# Nanobody design against an ESAT-6-like protein

Target, an ESAT-6-like protein from Thermomonosporaceae: MVLIQAEFAAFREAERDFERALQRLETVLDNLEGDLEQSLAEWDGDARRAYAKARDRWDKSARDLHAELARLHRAIARAHLNFRSSSSTNVRMWSG

Starting nanobody (numbered sequentially, not by an antibody scheme): EVQLVESGGGVVQPGGSLRLSCAASGFTISDYDMYWYRQAAGIERELIASIESDGDTLYVDSVKGRFTISRDNSENTMYLQMNSLRAEDTGLYYCASYVIGRKGGGHRIRIYWGQGTLVTVSS

In silico complex, binder last:
Amino acid sequence: MVLIQAEFAAFREAERDFERALQRLETVLDNLEGDLEQSLAEWDGDARRAYAKARDRWDKSARDLHAELARLHRAIARAHLNFRSSSSTNVRMWSG
Amino acid sequence: EVQLVESGGGVVQPGGSLRLSCAASGFTISDYDMYWYRQAAGIERELIASIESDGDTLYVDSVKGRFTISRDNSENTMYLQMNSLRAEDTGLYYCASYVIGRKGGGHRIRIYWGQGTLVTVSS
Repeated sequence: MVLIQAEFAAFREAERDFERALQRLETVLDNLEGDLEQSLAEWDGDARRAYAKARDRWDKSARDLHAELARLHRAIARAHLNFRSSSSTNVRMWSG
Repeated sequence: EVQLVESGGGVVQPGGSLRLSCAASGFTISDYDMYWYRQAAGIERELIASIESDGDTLYVDSVKGRFTISRDNSENTMYLQMNSLRAEDTGLYYCASYVIGRKGGGHRIRIYWGQGTLVTVSS
């Protein structure tokens, strides 16, 4: 029982760390987007058009990264919930 | 603006029932995974239930058979029906989701939490 609770606590800590990592990544990406938009005011027309195209590709890549991080969170949450379920199932099998 | 607001907490006797609500605005709840957490005094917040975007539900063993997570897409609201309540169910209950928001024409994932609703089970 104590060992199983320690394992649950480790899952909860990993879940919180993942949430913090998502927040930090969002901040970094927001700052990067802001820096790039600020630089555009100094560029000529050809450079601005090239930036717009590269920005569109980057926005798509950023969205895909955020989606994968959300999938990782789902996997951690499922592991947390299923781990408790598996432990109880194993106990029930041996007890009953 | 994305916002989650919990309600429905209260004081109830052991064996009683409560239904918690999590009203969402700024996103469509059926597009995302939604979660219920609880936090007892002096203990870290724990994940207790989830409803995934496809409708699949999961529960920790301590609440299985007693708690039911559901959603009403027309009201954009998630629920937690809590039956056969016990003293150890006392705590602050939160809903949460990871929602893709917009800024500047890009998309970013943010975690959103409600403010919590208090459930007290006492004789």

All structures and effects on binding here are computed rather than measured, and reflect how a structure prediction model judges the interface.

## The binding loops and the target's charged residues

Design 1. Binder R110, in CDR3, forms a salt bridge with target E26. Does R110→G strengthen or weaken the predicted complex?

Result: It does neither, and the starting design remains the incumbent. Glycine makes no lasting target contact, so this salt bridge seems dispensable.

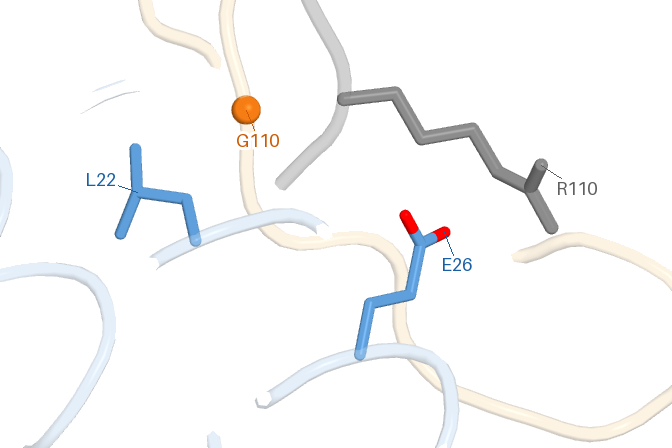
R110→G near target L22 and E26, with the old side chain gray, the new one orange and target residues blue. In every panel, a dashed line is a polar contact in that particular model; a bond that most other predictions lack is treated as absent in the text.

Design 2. Binder E52, in CDR2, lies against target R74 and pairs with R78. How is predicted binding affected by E52→R?

Result: Negatively. The model cannot place this variant reliably, so its contacts are unknown. Repulsion between the new arginine and the target's arginines is a plausible cause.

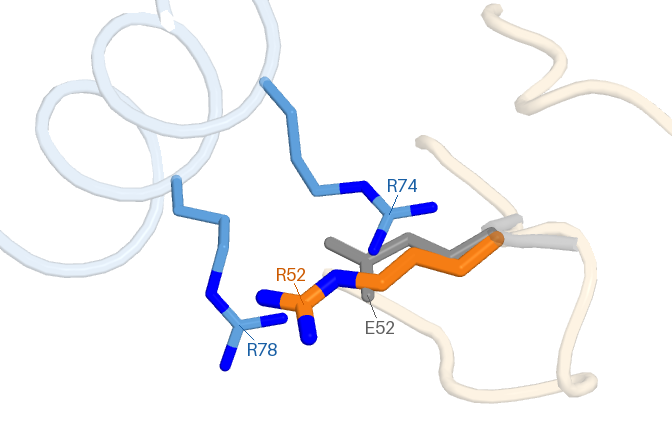
E52→R, laid onto the incumbent's pose, beside target R74 and R78.

Design 3. Binder R108, in CDR3, touches target E26 and forms a salt bridge with D30. Would R108→Y make a weaker binder?

Result: Yes, a weaker one is predicted. The binding pose becomes uncertain, perhaps because tyrosine offers these acidic residues no positive charge.

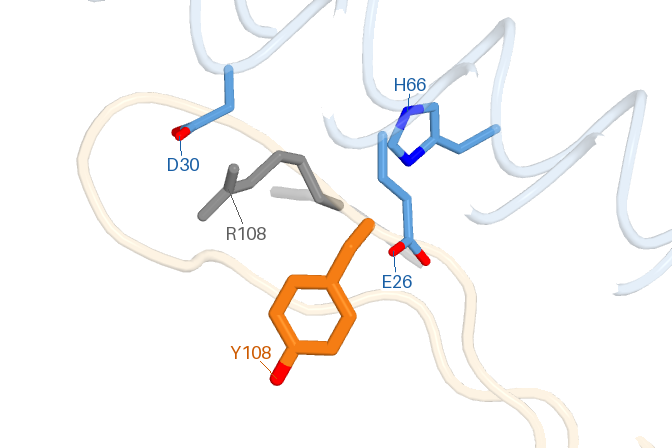
R108→Y with target E26, D30 and H66.

Design 4. Binder G101, in CDR3, has no persistent contact with the target. Is the G101→R variant predicted to bind more strongly?

Result: Yes, and it becomes the incumbent. R101 forms a salt bridge with target E26, while binder R102 and K103 gain bridges to target D59 and E26, respectively. The added charge probably suits this acidic surface and may help position the loop.

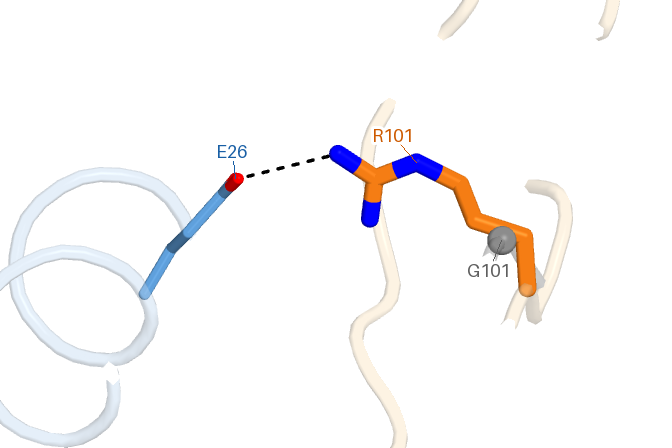
G101→R beside target E26.

## The middle and base of CDR3

Design 5. Binder G106 only grazes target E33 and D59. Is G106→L a gain, a loss or neutral for predicted binding?

Result: A gain, and the mutation is carried forward. Leucine settles against target W58 and D59, and the backbone of binder H107 gains a hydrogen bond to D59. A nonpolar side chain against the tryptophan likely anchors the loop.

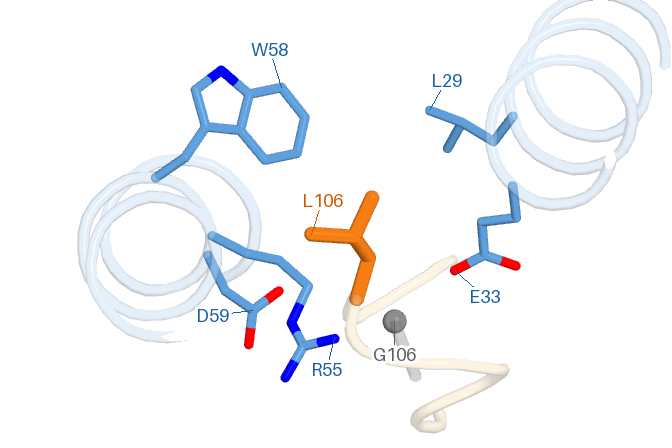
G106→L among target L29, E33, R55, W58 and D59.

Design 6. Binder L106 now rests on target W58 and D59. If L106→H is introduced, is binding predicted to drop?

Result: Yes, it is predicted to drop. Histidine hydrogen-bonds to target E33 instead, and binder H107 loses its backbone bond to target D59. The polar ring seems a poor substitute for leucine's packing.

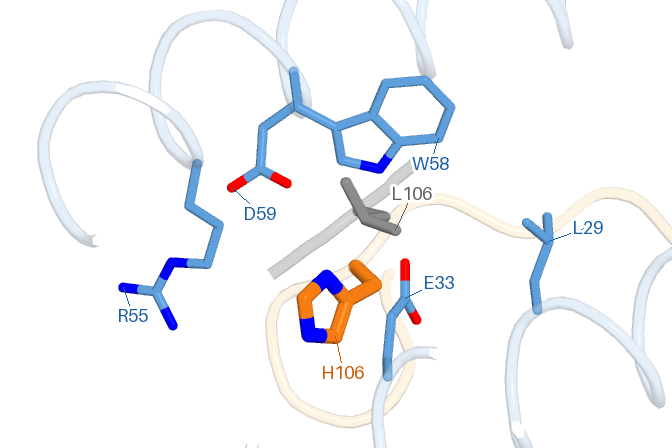
L106→H with target E33, W58, D59 and their neighbours.

Design 7. Binder R101 pairs with target E26. Does R101→P strengthen or weaken the modelled complex?

Result: It weakens it greatly. The pose shifts, the backbone at P101 hydrogen-bonds to target R63, and binder positions 101 and 103 both lose their bridges to target E26. Proline probably hurts by both removing the charge and constraining the loop.

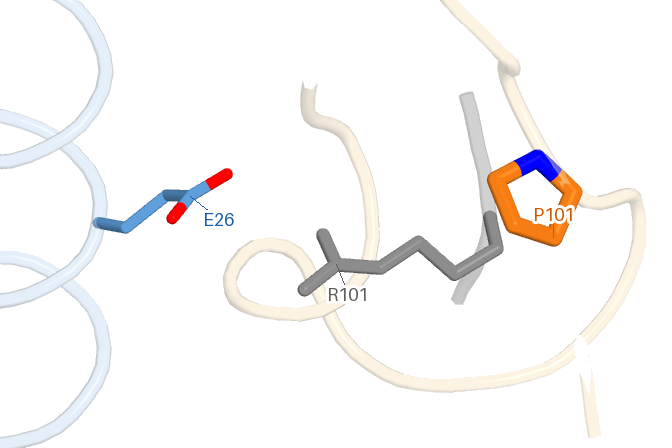
R101→P beside target E26.

Design 8. Binder Y98, at the base of CDR3, contacts target F18, L22 and H73. How does Y98→L affect predicted binding?

Result: Positively, and this design becomes the incumbent. Leucine sits against target A70 and H73, while binder L106 and I111 gain contact with target R55 and L22, respectively. The smaller side chain may let the surfaces fit better, although binder Y35 and Y37 lose hydrogen bonds.

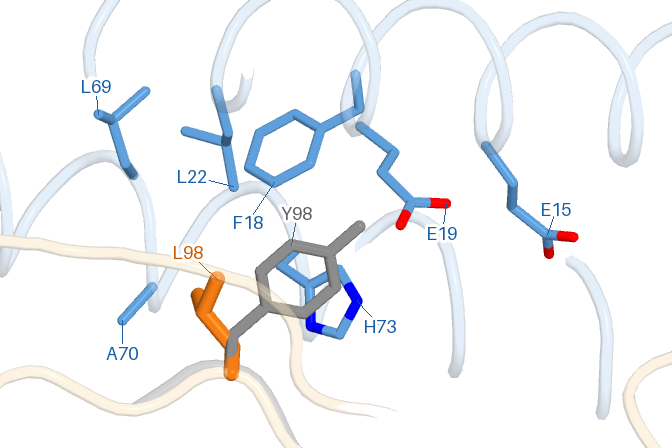
Y98→L amid target residues including F18, L22, A70 and H73.

Design 9. Binder K103 forms salt bridges with target E26 and D30. Would K103→R make the nanobody a weaker binder?

Result: Yes, it is predicted to be weaker. Arginine keeps the same bridges, and binder H107 and R110 gain polar interactions, so the contacts do not explain the loss.

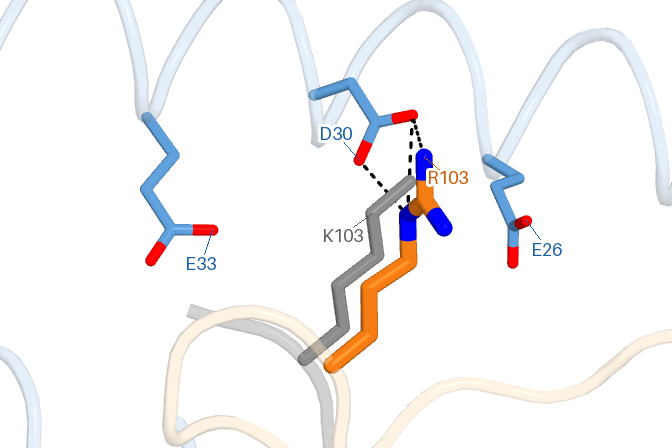
K103→R with target E26, D30 and E33.

Design 10. Binder R108 now pairs with target E26, D30 and E33 and leans on L29. Is the R108→K variant predicted to bind more strongly?

Result: No, it appears comparable, and the incumbent stays. Lysine keeps the bridges to target D30 and E33 and still touches E26 and L29. Positive charge seems to matter more here than which side chain supplies it.

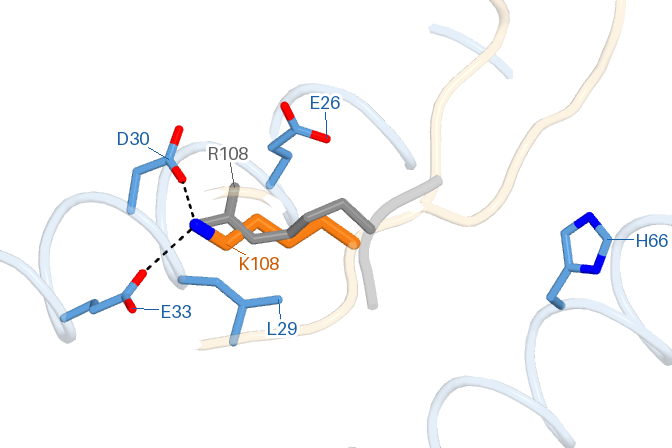
R108→K among target E26, L29, D30, E33 and H66.

## CDR1 and the surface around target H73 and R74

Design 11. Binder Y35 lies against target H73 and A77. Is Y35→E a predicted gain, a loss or neutral?

Result: A loss. Glutamate hydrogen-bonds to target H73 but no longer reaches A77. The new bond apparently cannot replace the ring's packing.

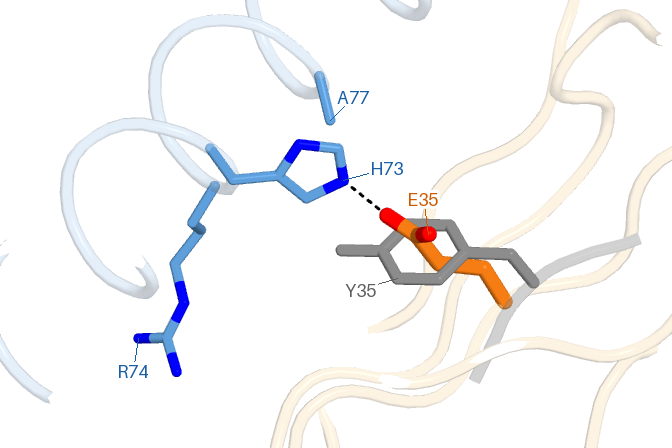
Y35→E with target H73, R74 and A77.

Design 12. Binder D33 forms a salt bridge with target R74. With D33→Q in place, is binding predicted to drop?

Result: Yes, and sharply. Glutamine touches target A70 and hydrogen-bonds to R74, but the charge pair is gone, as is the bond from binder S53 to that arginine. A negative charge likely organizes this polar cluster.

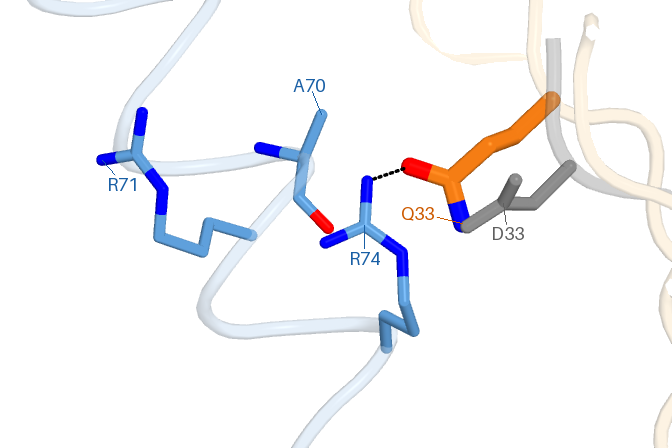
D33→Q with target A70, R71 and R74.

## CDR3 and CDR1 along the target's helices

Design 13. Binder R108 bridges to target E26, D30 and E33. Does R108→W strengthen or weaken the predicted complex?

Result: It weakens it greatly. Tryptophan covers target E26, L29 and D30 without pairing charges, and binder R101 and K103 also lose their bridges to E26. As with tyrosine, aromatic bulk seems unable to stand in for positive charge.

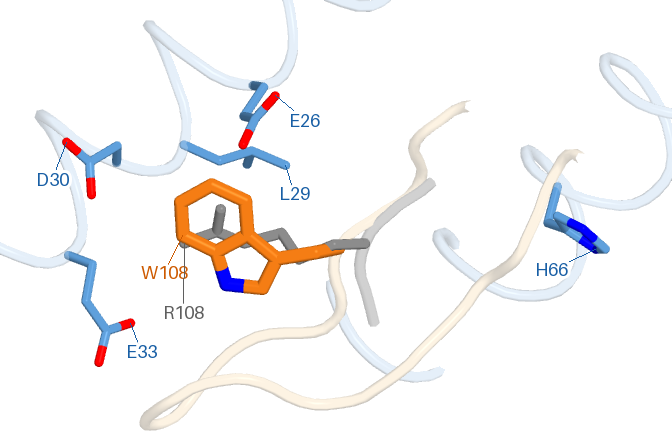
R108→W among target E26, L29, D30, E33 and H66.

Design 14. Binder H107 hydrogen-bonds to target D59 through both backbone and side chain. How is predicted binding affected by H107→E?

Result: It isn't, really, and histidine stays. The glutamate side chain bonds to target H66 instead, while the backbone bond to D59 survives. That backbone contact may explain the tolerance.

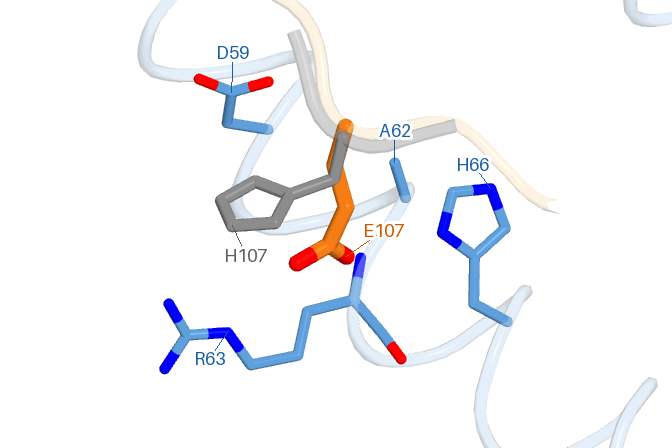
H107→E with target D59, A62, R63 and H66.

Design 15. Binder I109 nestles against target H66 and L69. Would I109→R make a weaker binder?

Result: Yes, far weaker by prediction. Arginine bonds to the backbone of target H66 and touches A70 but leaves L69, and binder L106 loses contact with target W58. A charge is probably costly in this largely nonpolar site.

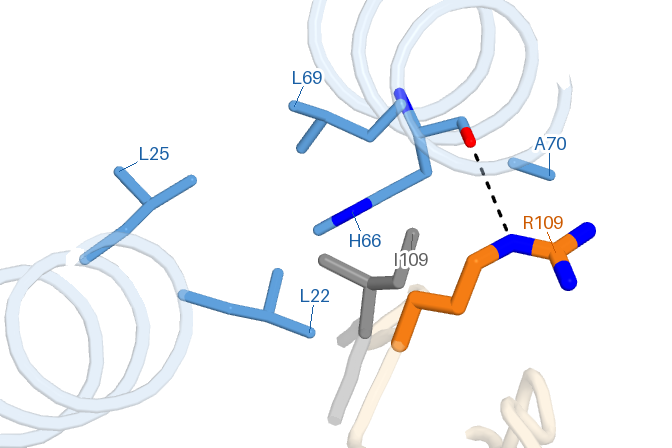
I109→R among target L22, L25, H66, L69 and A70.

Design 16. Binder L106 contacts target R55, W58 and D59. Is the L106→G variant predicted to bind more strongly?

Result: No, it appears to bind more weakly. Glycine only brushes target E33 and W58, and binder H107 loses its backbone bond to target D59. This reversal supports the idea that leucine anchors the loop.

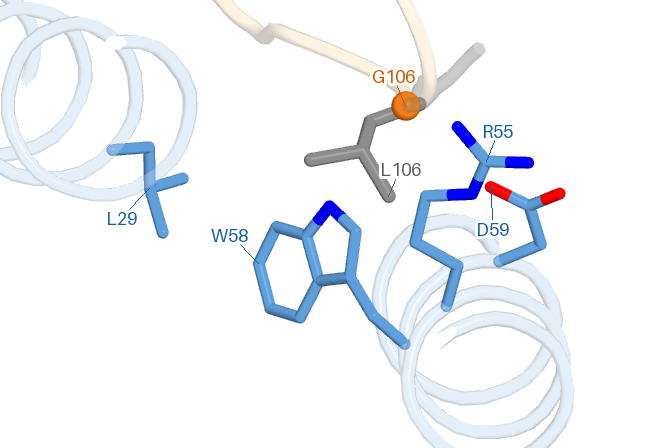
L106→G with target L29, R55, W58 and D59.

Design 17. Binder Y35 spans target H73 and A77. Is Y35→W a gain, a loss or neutral for modelled binding?

Result: A loss. Tryptophan keeps contact with target H73 but, like glutamate, misses A77. Tyrosine's particular shape seems to count, since a larger aromatic does not replace it.

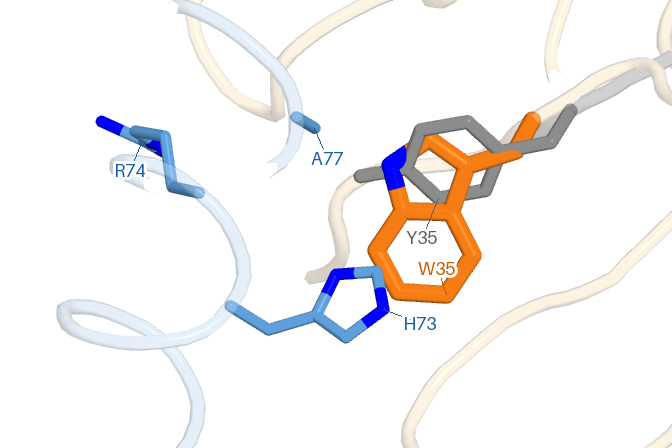
Y35→W with target H73, R74 and A77.

Design 18. Binder I109 rests on target H66 and L69. If I109→Y is introduced, is binding predicted to drop?

Result: No, it is predicted to stay level, and the incumbent is kept. Tyrosine retains those contacts, adds target L25, L29, A62 and L65, and bonds to the backbone of A62. Contacts lost by binder K103 and L106 may offset the extra packing.

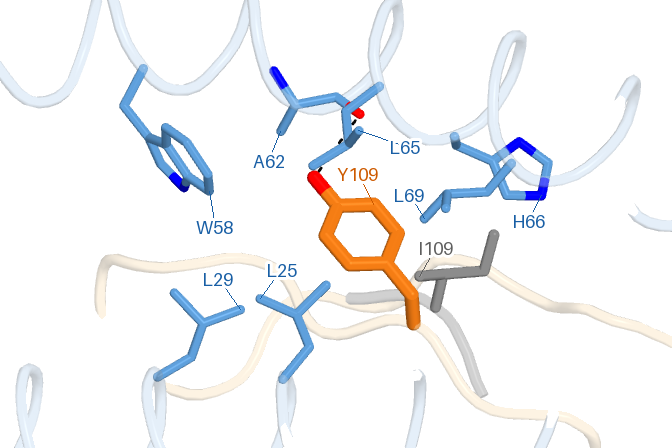
I109→Y amid target residues including L25, L29, A62, L65, H66 and L69.

## The whole interface

The best design is design 8, which carries Y98→L/G101→R/G106→L. It is predicted to bind far better than the start, and its interface is modelled with confidence.

Its sequence: EVQLVESGGGVVQPGGSLRLSCAASGFTISDYDMYWYRQAAGIERELIASIESDGDTLYVDSVKGRFTISRDNSENTMYLQMNSLRAEDTGLYYCASLVIRRKGGLHRIRIYWGQGTLVTVSS

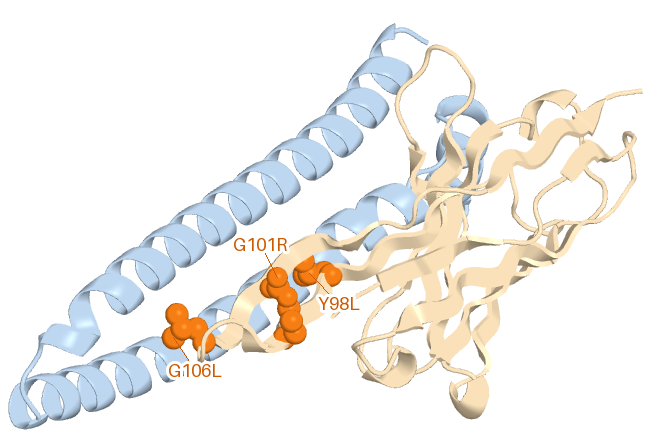
The final complex, with the target pale blue, the binder pale orange and the side chains that differ from the start as orange spheres.

## What this target wants from a binder

The predictions favor matching two oppositely charged patches. Target E26, D30 and E33 call for positive residues in CDR3: arginine at 101, lysine at 103 and either at 108. Target R74 and R78 call for the binder's acidic D33 and E52.

Elsewhere, the predictions favor well-fitted packing: binder L98 against target A70 and H73, binder Y35 across target H73 and A77, binder L106 against target W58, and isoleucine or tyrosine at binder 109 against target H66 and L69. Binder positions 107 and 110 each tolerate the one mutation tried.

The largest predicted losses come from neutralizing binder D33 or placing proline at 101, tryptophan at 108 or arginine at 109. The predictions also argue against reversing the charge at 52, tyrosine at 108, glycine or histidine at 106, glutamate or tryptophan at 35, and even the conservative change to arginine at 103.